Student: The target is a LysR family transcriptional regulator from Gammaproteobacteria.

Target sequence: MRDDLNAIPVFVTVVESGNFASAAAILHVTRSAVGKTIARLEARLGVALFQRTTRRQLLTEEGEQFYLQCREALERIREAEETLPARQR

Starting minibinder: SRAIAARFFFALFRITRRERSMEARRILTSLKNDIVEEGGLLGEEPDEGGQSIFPPIKMSKEEKYQAIMSMPDVSEEDKRELRRLWRRLQ

Backbone model:
Amino acid sequence: MRDDLNAIPVFVTVVESGNFASAAAILHVTRSAVGKTIARLEARLGVALFQRTTRRQLLTEEGEQFYLQCREALERIREAEETLPARQR
Amino acid sequence: SRAIAARFFFALFRITRRERSMEARRILTSLKNDIVEEGGLLGEEPDEGGQSIFPPIKMSKEEKYQAIMSMPDVSEEDKRELRRLWRRLQ
Repeated sequence: MRDDLNAIPVFVTVVESGNFASAAAILHVTRSAVGKTIARLEARLGVALFQRTTRRQLLTEEGEQFYLQCREALERIREAEETLPARQR
Repeated sequence: SRAIAARFFFALFRITRRERSMEARRILTSLKNDIVEEGGLLGEEPDEGGQSIFPPIKMSKEEKYQAIMSMPDVSEEDKRELRRLWRRLQ
């Protein structure tokens, strides 16, 4: 079993569900796993996608822009998958 | 009930994925979070993971629902389903 998650779908799920706990539930992983995955993504990009205030992790302006680009990329991938002949049900 | 709340949450989630306006997304997400909290879908203890990634919105649950029902980009089919589920949550 893979110990880490693909960071892009995790990030997209956090933004679309609206919080880290909901994303963890949707992805069937722990809240800690989601947090670690996001932290690694931010480190790799060199950019904070979420800003920690008191007890909140707020989406930054950079996070909004990155989300929109990730969503477009995932949509293109999904569209490409749809052009392939379907042999399974 | 938790089943109805879950169905309402996932209907909102599906709509949010299709919505391109960040303002609309903020309202949709705020209502989703309210439903999760009231329905106990993620457990009882709030923590950092249960808090919205968006600043708080000064709207009641009903005001958020009505705003969503007024959005032109939400299909009539989606509005019909949301309305049916909303009535059952009351």

Tutor: Every structure here is a model, and every effect on binding is computed from those models rather than measured.

Student: What happens in round one, with R to Y at position 26 of the binder?

Tutor: Predicted binding is about the same. R26, in the binder's second helix, forms a salt bridge with target E64, while tyrosine finds no lasting partner. The bridge seems dispensable, but the working design keeps R26.

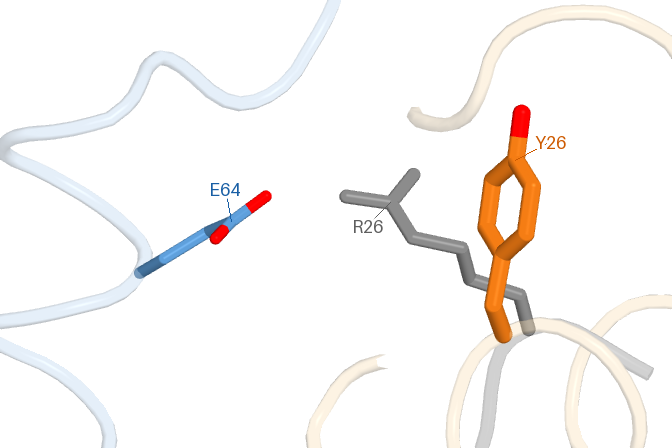
R to Y at position 26 near target E64, with the old side chain gray, the new one orange and target residues blue. Here and below, any dashes link polar atoms that lie close in one sampled model; only those that persist from model to model count as bonds in the text.

Student: And M to F at position 22, in the same helix?

Tutor: No real change is predicted, so methionine stays. M22 rests against target E64, but the phenylalanine variant's pose is too uncertain to say what the ring touches.

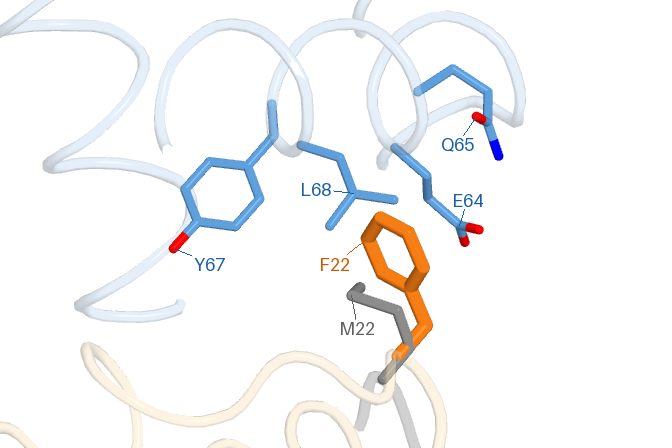
M to F at position 22, with target E64, Q65, Y67 and L68.

Student: What about V to Y at position 36?

Tutor: It comes out level and is not kept. V36, further along that helix, only grazes target S22. This variant also lacks a reliable pose, so its contacts are unknown.

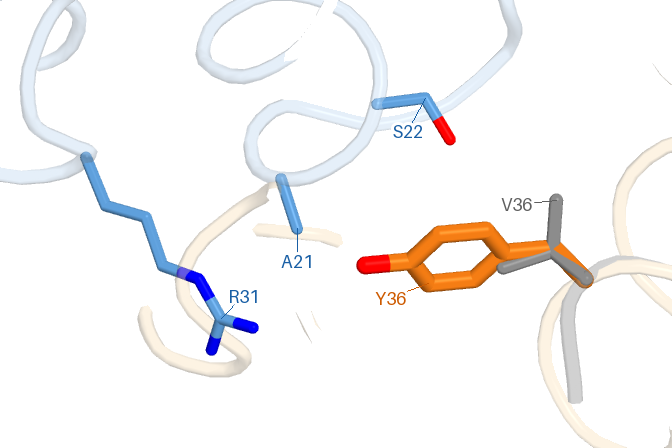
V to Y at position 36, overlaid on the earlier pose, with target A21, S22 and R31.

Student: How does F to M at position 10 fare?

Tutor: The complex is predicted to be about as stable. F10, in the first helix, just brushes target I26, and methionine makes no consistent contact, so there is apparently little to lose. F10 remains.

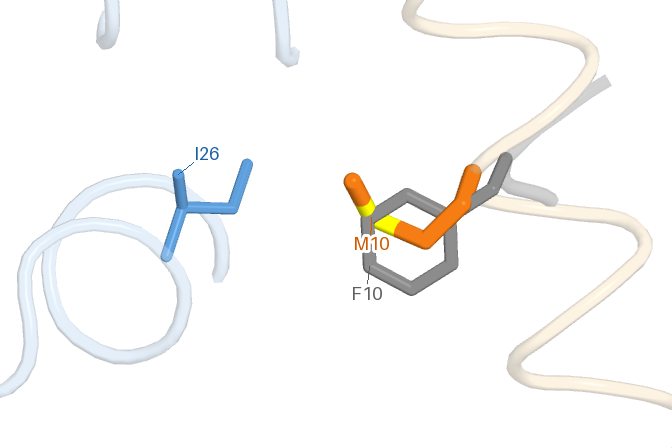
F to M at position 10, with target I26.

Student: Round five is L to G at position 42.

Tutor: Predicted binding hardly moves. L42, in a loop, lies against target A21 and S22. Glycine gives that up, and binder F9 and F13 lose some packing too, while binder M22 gains target Y67. The contacts don't explain why this costs so little. Leucine stays.

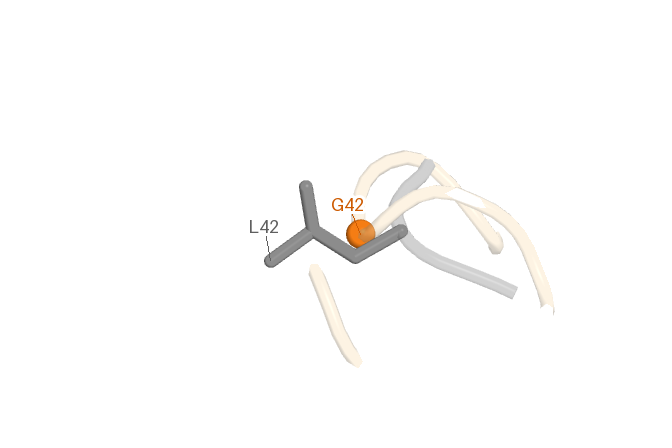
L to G at position 42, with the old binder overlaid on the new pose.

Student: And E to D at position 48?

Tutor: That is neutral in the predictions and is left out. Loop residue E48 has no regular partner, whereas the shorter aspartate forms a salt bridge with target R31. Exposed charge pairs often add little, since water competes for both partners.

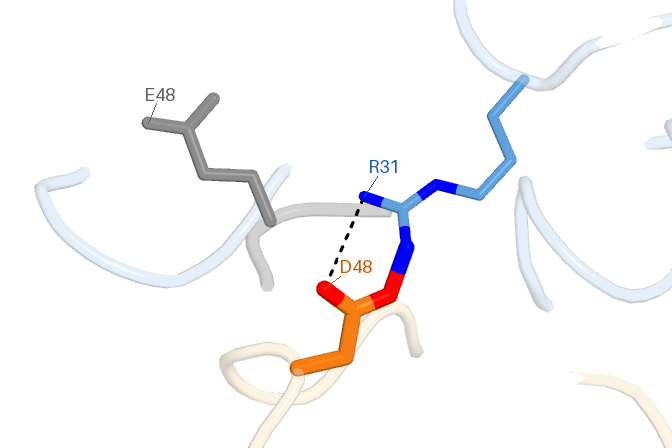
E to D at position 48, with the old binder overlaid on the new pose, near target R31.

Student: What does R to L at position 25 do?

Tutor: It is predicted to bind far more tightly, and becomes the working design. R25, in the second helix, hydrogen-bonds to target Y67 and packs against it and target R71, putting positive charges close together. Leucine packs against target V15 and Y67, and binder T16 and M22 gain packing as well. Relieving the repulsion while covering a nonpolar patch probably outweighs the lost hydrogen bonds, including those from binder R17 and R18 to target R71.

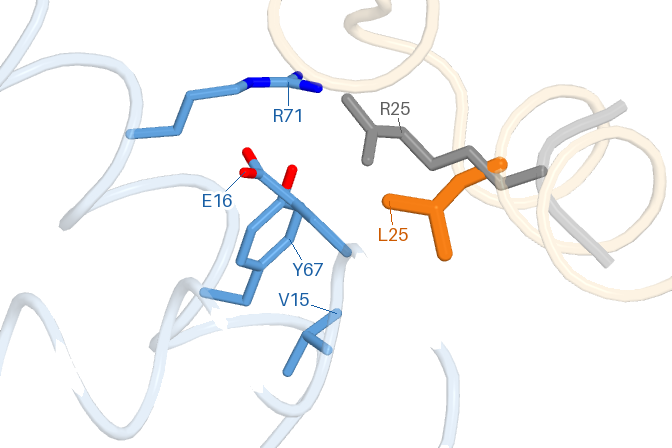
R to L at position 25, with target V15, E16, Y67 and R71.

Student: Next is P to H at position 56.

Tutor: Predicted stability is essentially unchanged. In the working design, this loop proline only skims target R56, and histidine does likewise, suggesting that neither contributes much. Proline is retained.

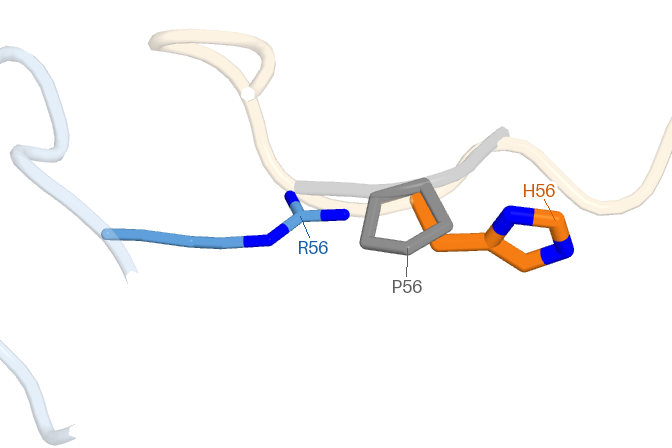
P to H at position 56, with target R56.

Student: What about K to L at position 32?

Tutor: This mutation is predicted to stabilize the complex greatly, and it is carried forward. K32, in the second helix, packs on target S17 and hydrogen-bonds to the backbone of target E16. Leucine keeps the packing, while binder T16 now bonds to that backbone and binder T29 settles against S17. An uncharged side chain may be easier to bury here than lysine, which has to shed water.

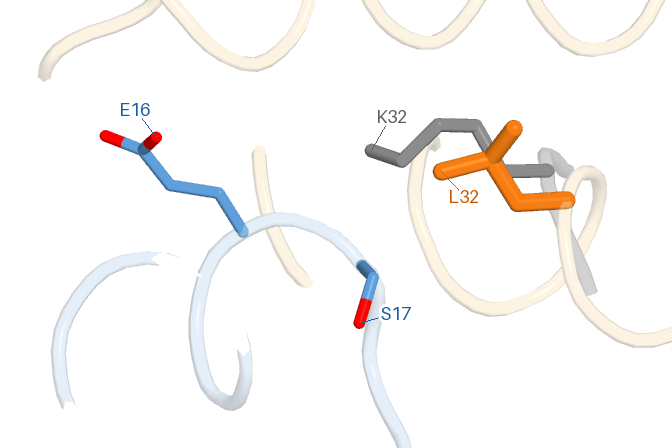
K to L at position 32, with target E16 and S17.

Student: Round ten is R to Q at position 20.

Tutor: The prediction stays about level, so arginine remains. This loop residue hydrogen-bonds to target R71 through its own backbone, which glutamine does equally well.

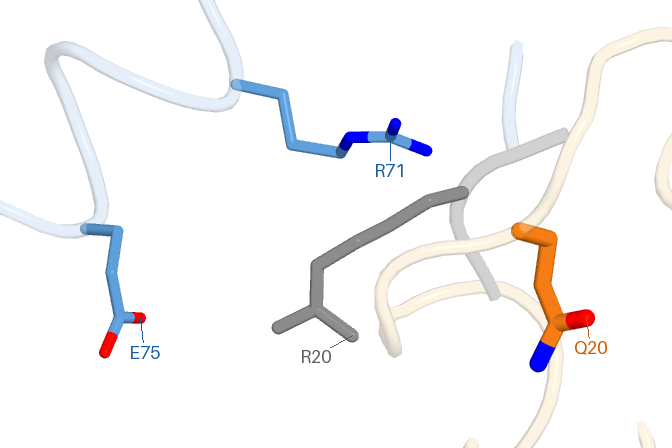
R to Q at position 20, with target R71 and E75.

Student: And R to W at position 17?

Tutor: The variant is predicted to bind much more weakly and is dropped. R17, in the first helix, by now makes only glancing contact with target E16. Tryptophan packs on target R78, but binder T16 loses its hydrogen bond, F13 loses target S17, and L42 loses target A21. The bulky ring may nudge the binder out of register.

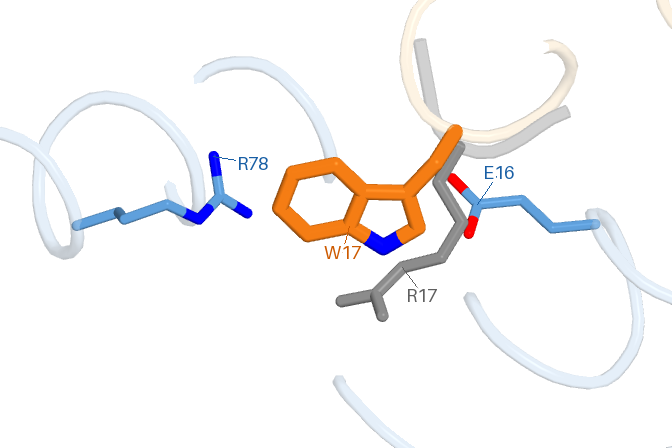
R to W at position 17, with target E16 and R78.

Student: How about L to M at position 32?

Tutor: Tighter binding is predicted, and M32 enters the working design. Both side chains pack on target S17, but with methionine, binder F9 gains target S22, F10 gains target I26, and T16 packs on target E16, though binder F54 loses a hydrogen bond to target R56. Also uncharged but more flexible, methionine may let the first helix sit closer.

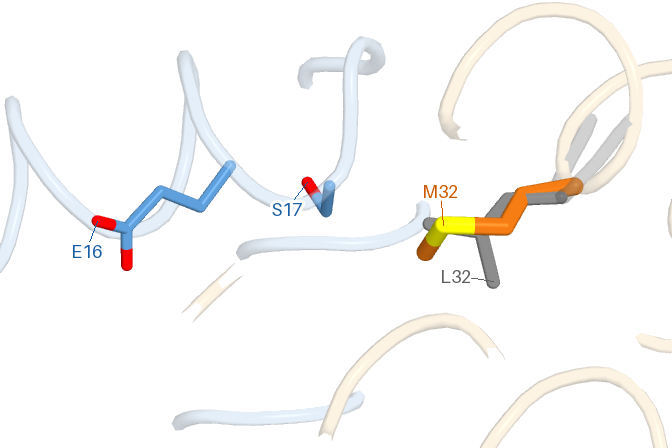
L to M at position 32, with target E16 and S17.

Student: What follows from L to I at position 25?

Tutor: There is no appreciable change in predicted binding, and leucine stays. Isoleucine packs against target Y67 just as leucine does, suggesting that either hydrophobic shape serves.

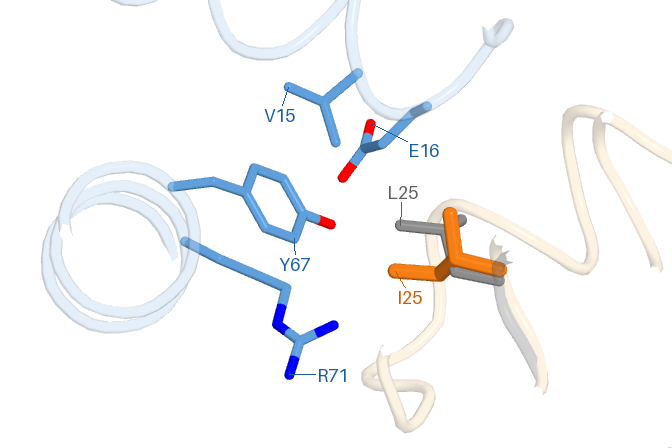
L to I at position 25, with target V15, E16, Y67 and R71.

Student: And P to I at position 55?

Tutor: The two are predicted to bind about equally. P55, in a loop, rests on target L58, which isoleucine scarcely reaches. That contact looks minor, though proline is kept.

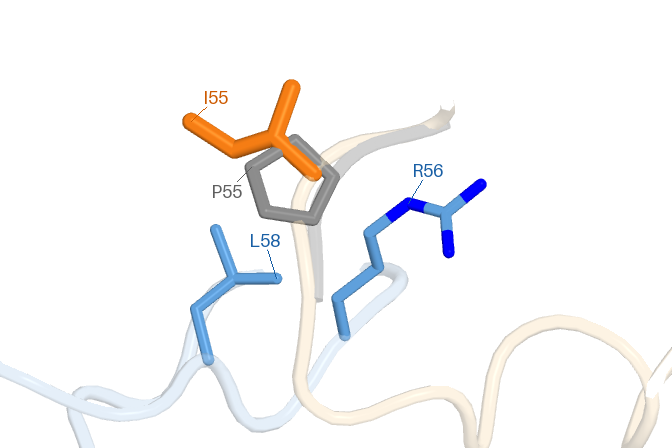
P to I at position 55, with target R56 and L58.

Student: Round fifteen is Q to E at position 51.

Tutor: Predicted stability holds steady, so glutamine remains. Both loop residues hydrogen-bond to the backbone of target F20 and A21 and pack on A21. Glutamate trades packing on F20 for packing and a salt bridge with target R31. As at position 48, pairing with R31 brings no clear benefit.

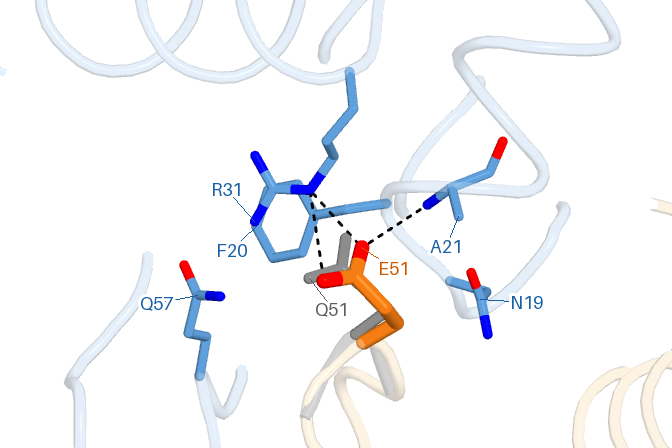
Q to E at position 51, with target N19, F20, A21, R31 and Q57.

Student: What does I to P at position 53 do?

Tutor: It is predicted to destabilize the complex severely and is discarded. I53 reaches from its loop into a pocket of target V14, V15, G18, F20 and F50, while its backbone hydrogen-bonds with that of target G18 and L59. Proline retains only the G18 packing and the L59 bond. It is smaller and has no amide hydrogen to donate, so both the emptied pocket and the missing bond probably matter.

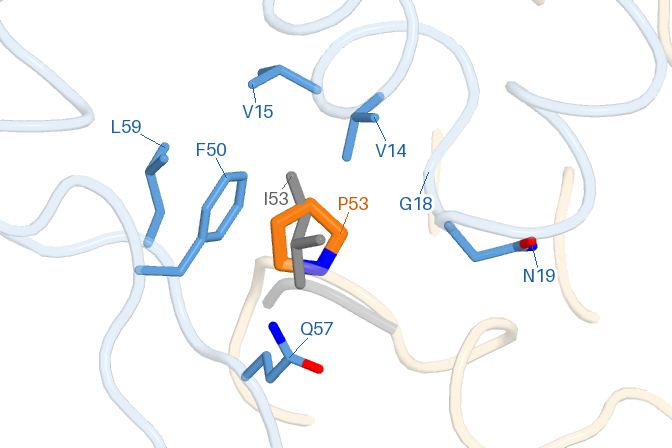
I to P at position 53, with target V14, V15, G18, N19, F50, Q57 and L59.

Student: What about R to M at position 20?

Tutor: Binding is predicted to be much the same, and the mutation is not adopted. Methionine preserves the bond from the binder's backbone to target R71, as glutamine does, so the side chain seems to matter little.

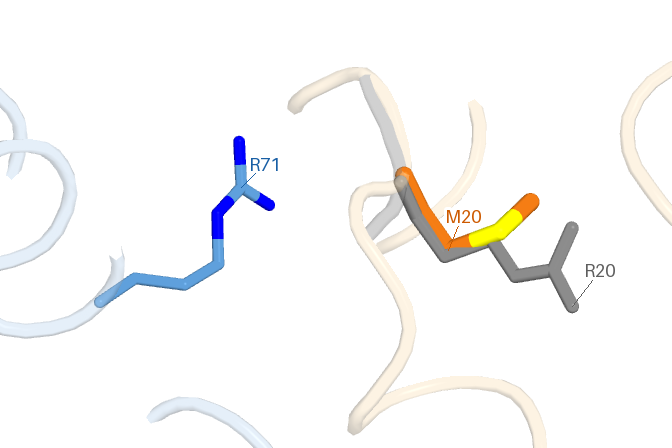
R to M at position 20, with target R71.

Student: And L to N at position 25?

Tutor: Far weaker binding is predicted, so leucine stays. Asparagine swaps leucine's packing on target Y67 for faint contact with Y67 and R71, and binder T16 loses its hydrogen bond. Removing arginine's charge is apparently not enough: the site seems to need the hydrophobic bulk that leucine and isoleucine share.

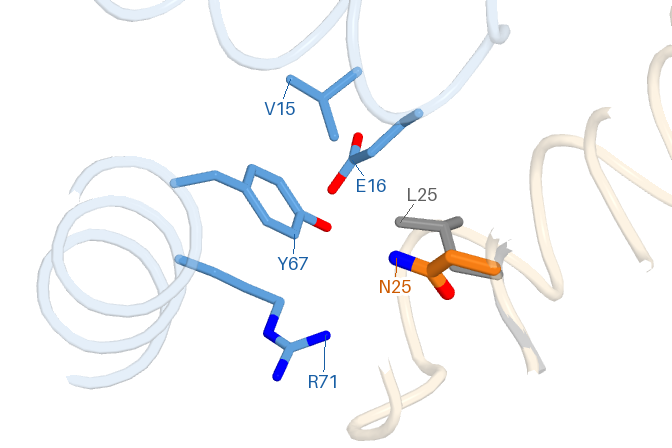
L to N at position 25, with target V15, E16, Y67 and R71.

Student: How does T to N at position 16 fare?

Tutor: It is predicted to destabilize the complex, and threonine is kept. T16, in the first helix, both packs on target E16 and hydrogen-bonds to its backbone. Asparagine keeps the bond but loses the packing, perhaps for want of threonine's methyl group. The isoleucine variant at position 25 loses that bond at no clear cost, so the packing may count for more.

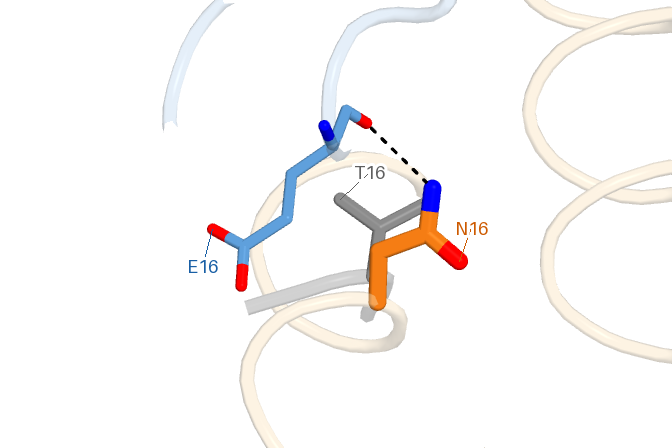
T to N at position 16, with target E16.

Student: Which design comes out best overall?

Tutor: The one with R to L at position 25 and K to M at position 32. It is predicted to bind far more tightly than the starting design, and its modelled interface is confident.

Final sequence: SRAIAARFFFALFRITRRERSMEALRILTSLMNDIVEEGGLLGEEPDEGGQSIFPPIKMSKEEKYQAIMSMPDVSEEDKRELRRLWRRLQ

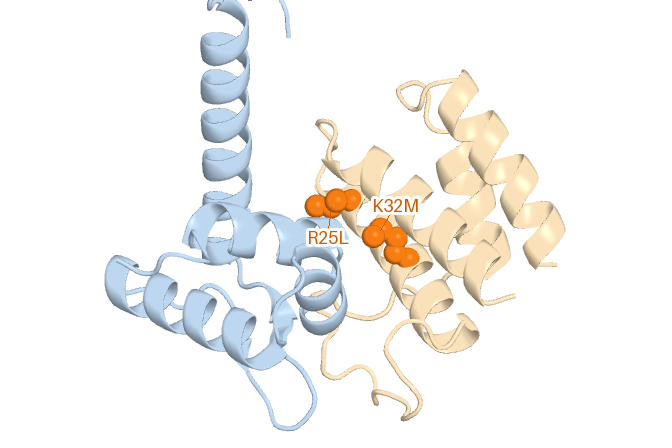
The final complex, with the target pale blue, the binder pale orange and the side chains that differ from the start as orange spheres.

Student: So what does this target want from a binder?

Tutor: The predictions favor well-fitted nonpolar side chains at a few sites. Binder position 53 suits isoleucine, filling the pocket around target V14, V15, F20 and F50 with its backbone free to hydrogen-bond. Position 25 needs a hydrophobic residue such as leucine or isoleucine against target Y67. Position 32, over target S17, does best with methionine, then leucine, then lysine. Threonine at position 16 supplies both packing and a hydrogen bond to target E16. Binder F9 and F13 cover target I26, though no mutation tests them.

Positions 20, 26, 42, 55 and 56 tolerate the replacements tried, and new salt bridges to target R31 offer no evident gain. The predictions argue against arginine or asparagine at 25, lysine at 32, asparagine at 16, tryptophan at 17 and proline at 53.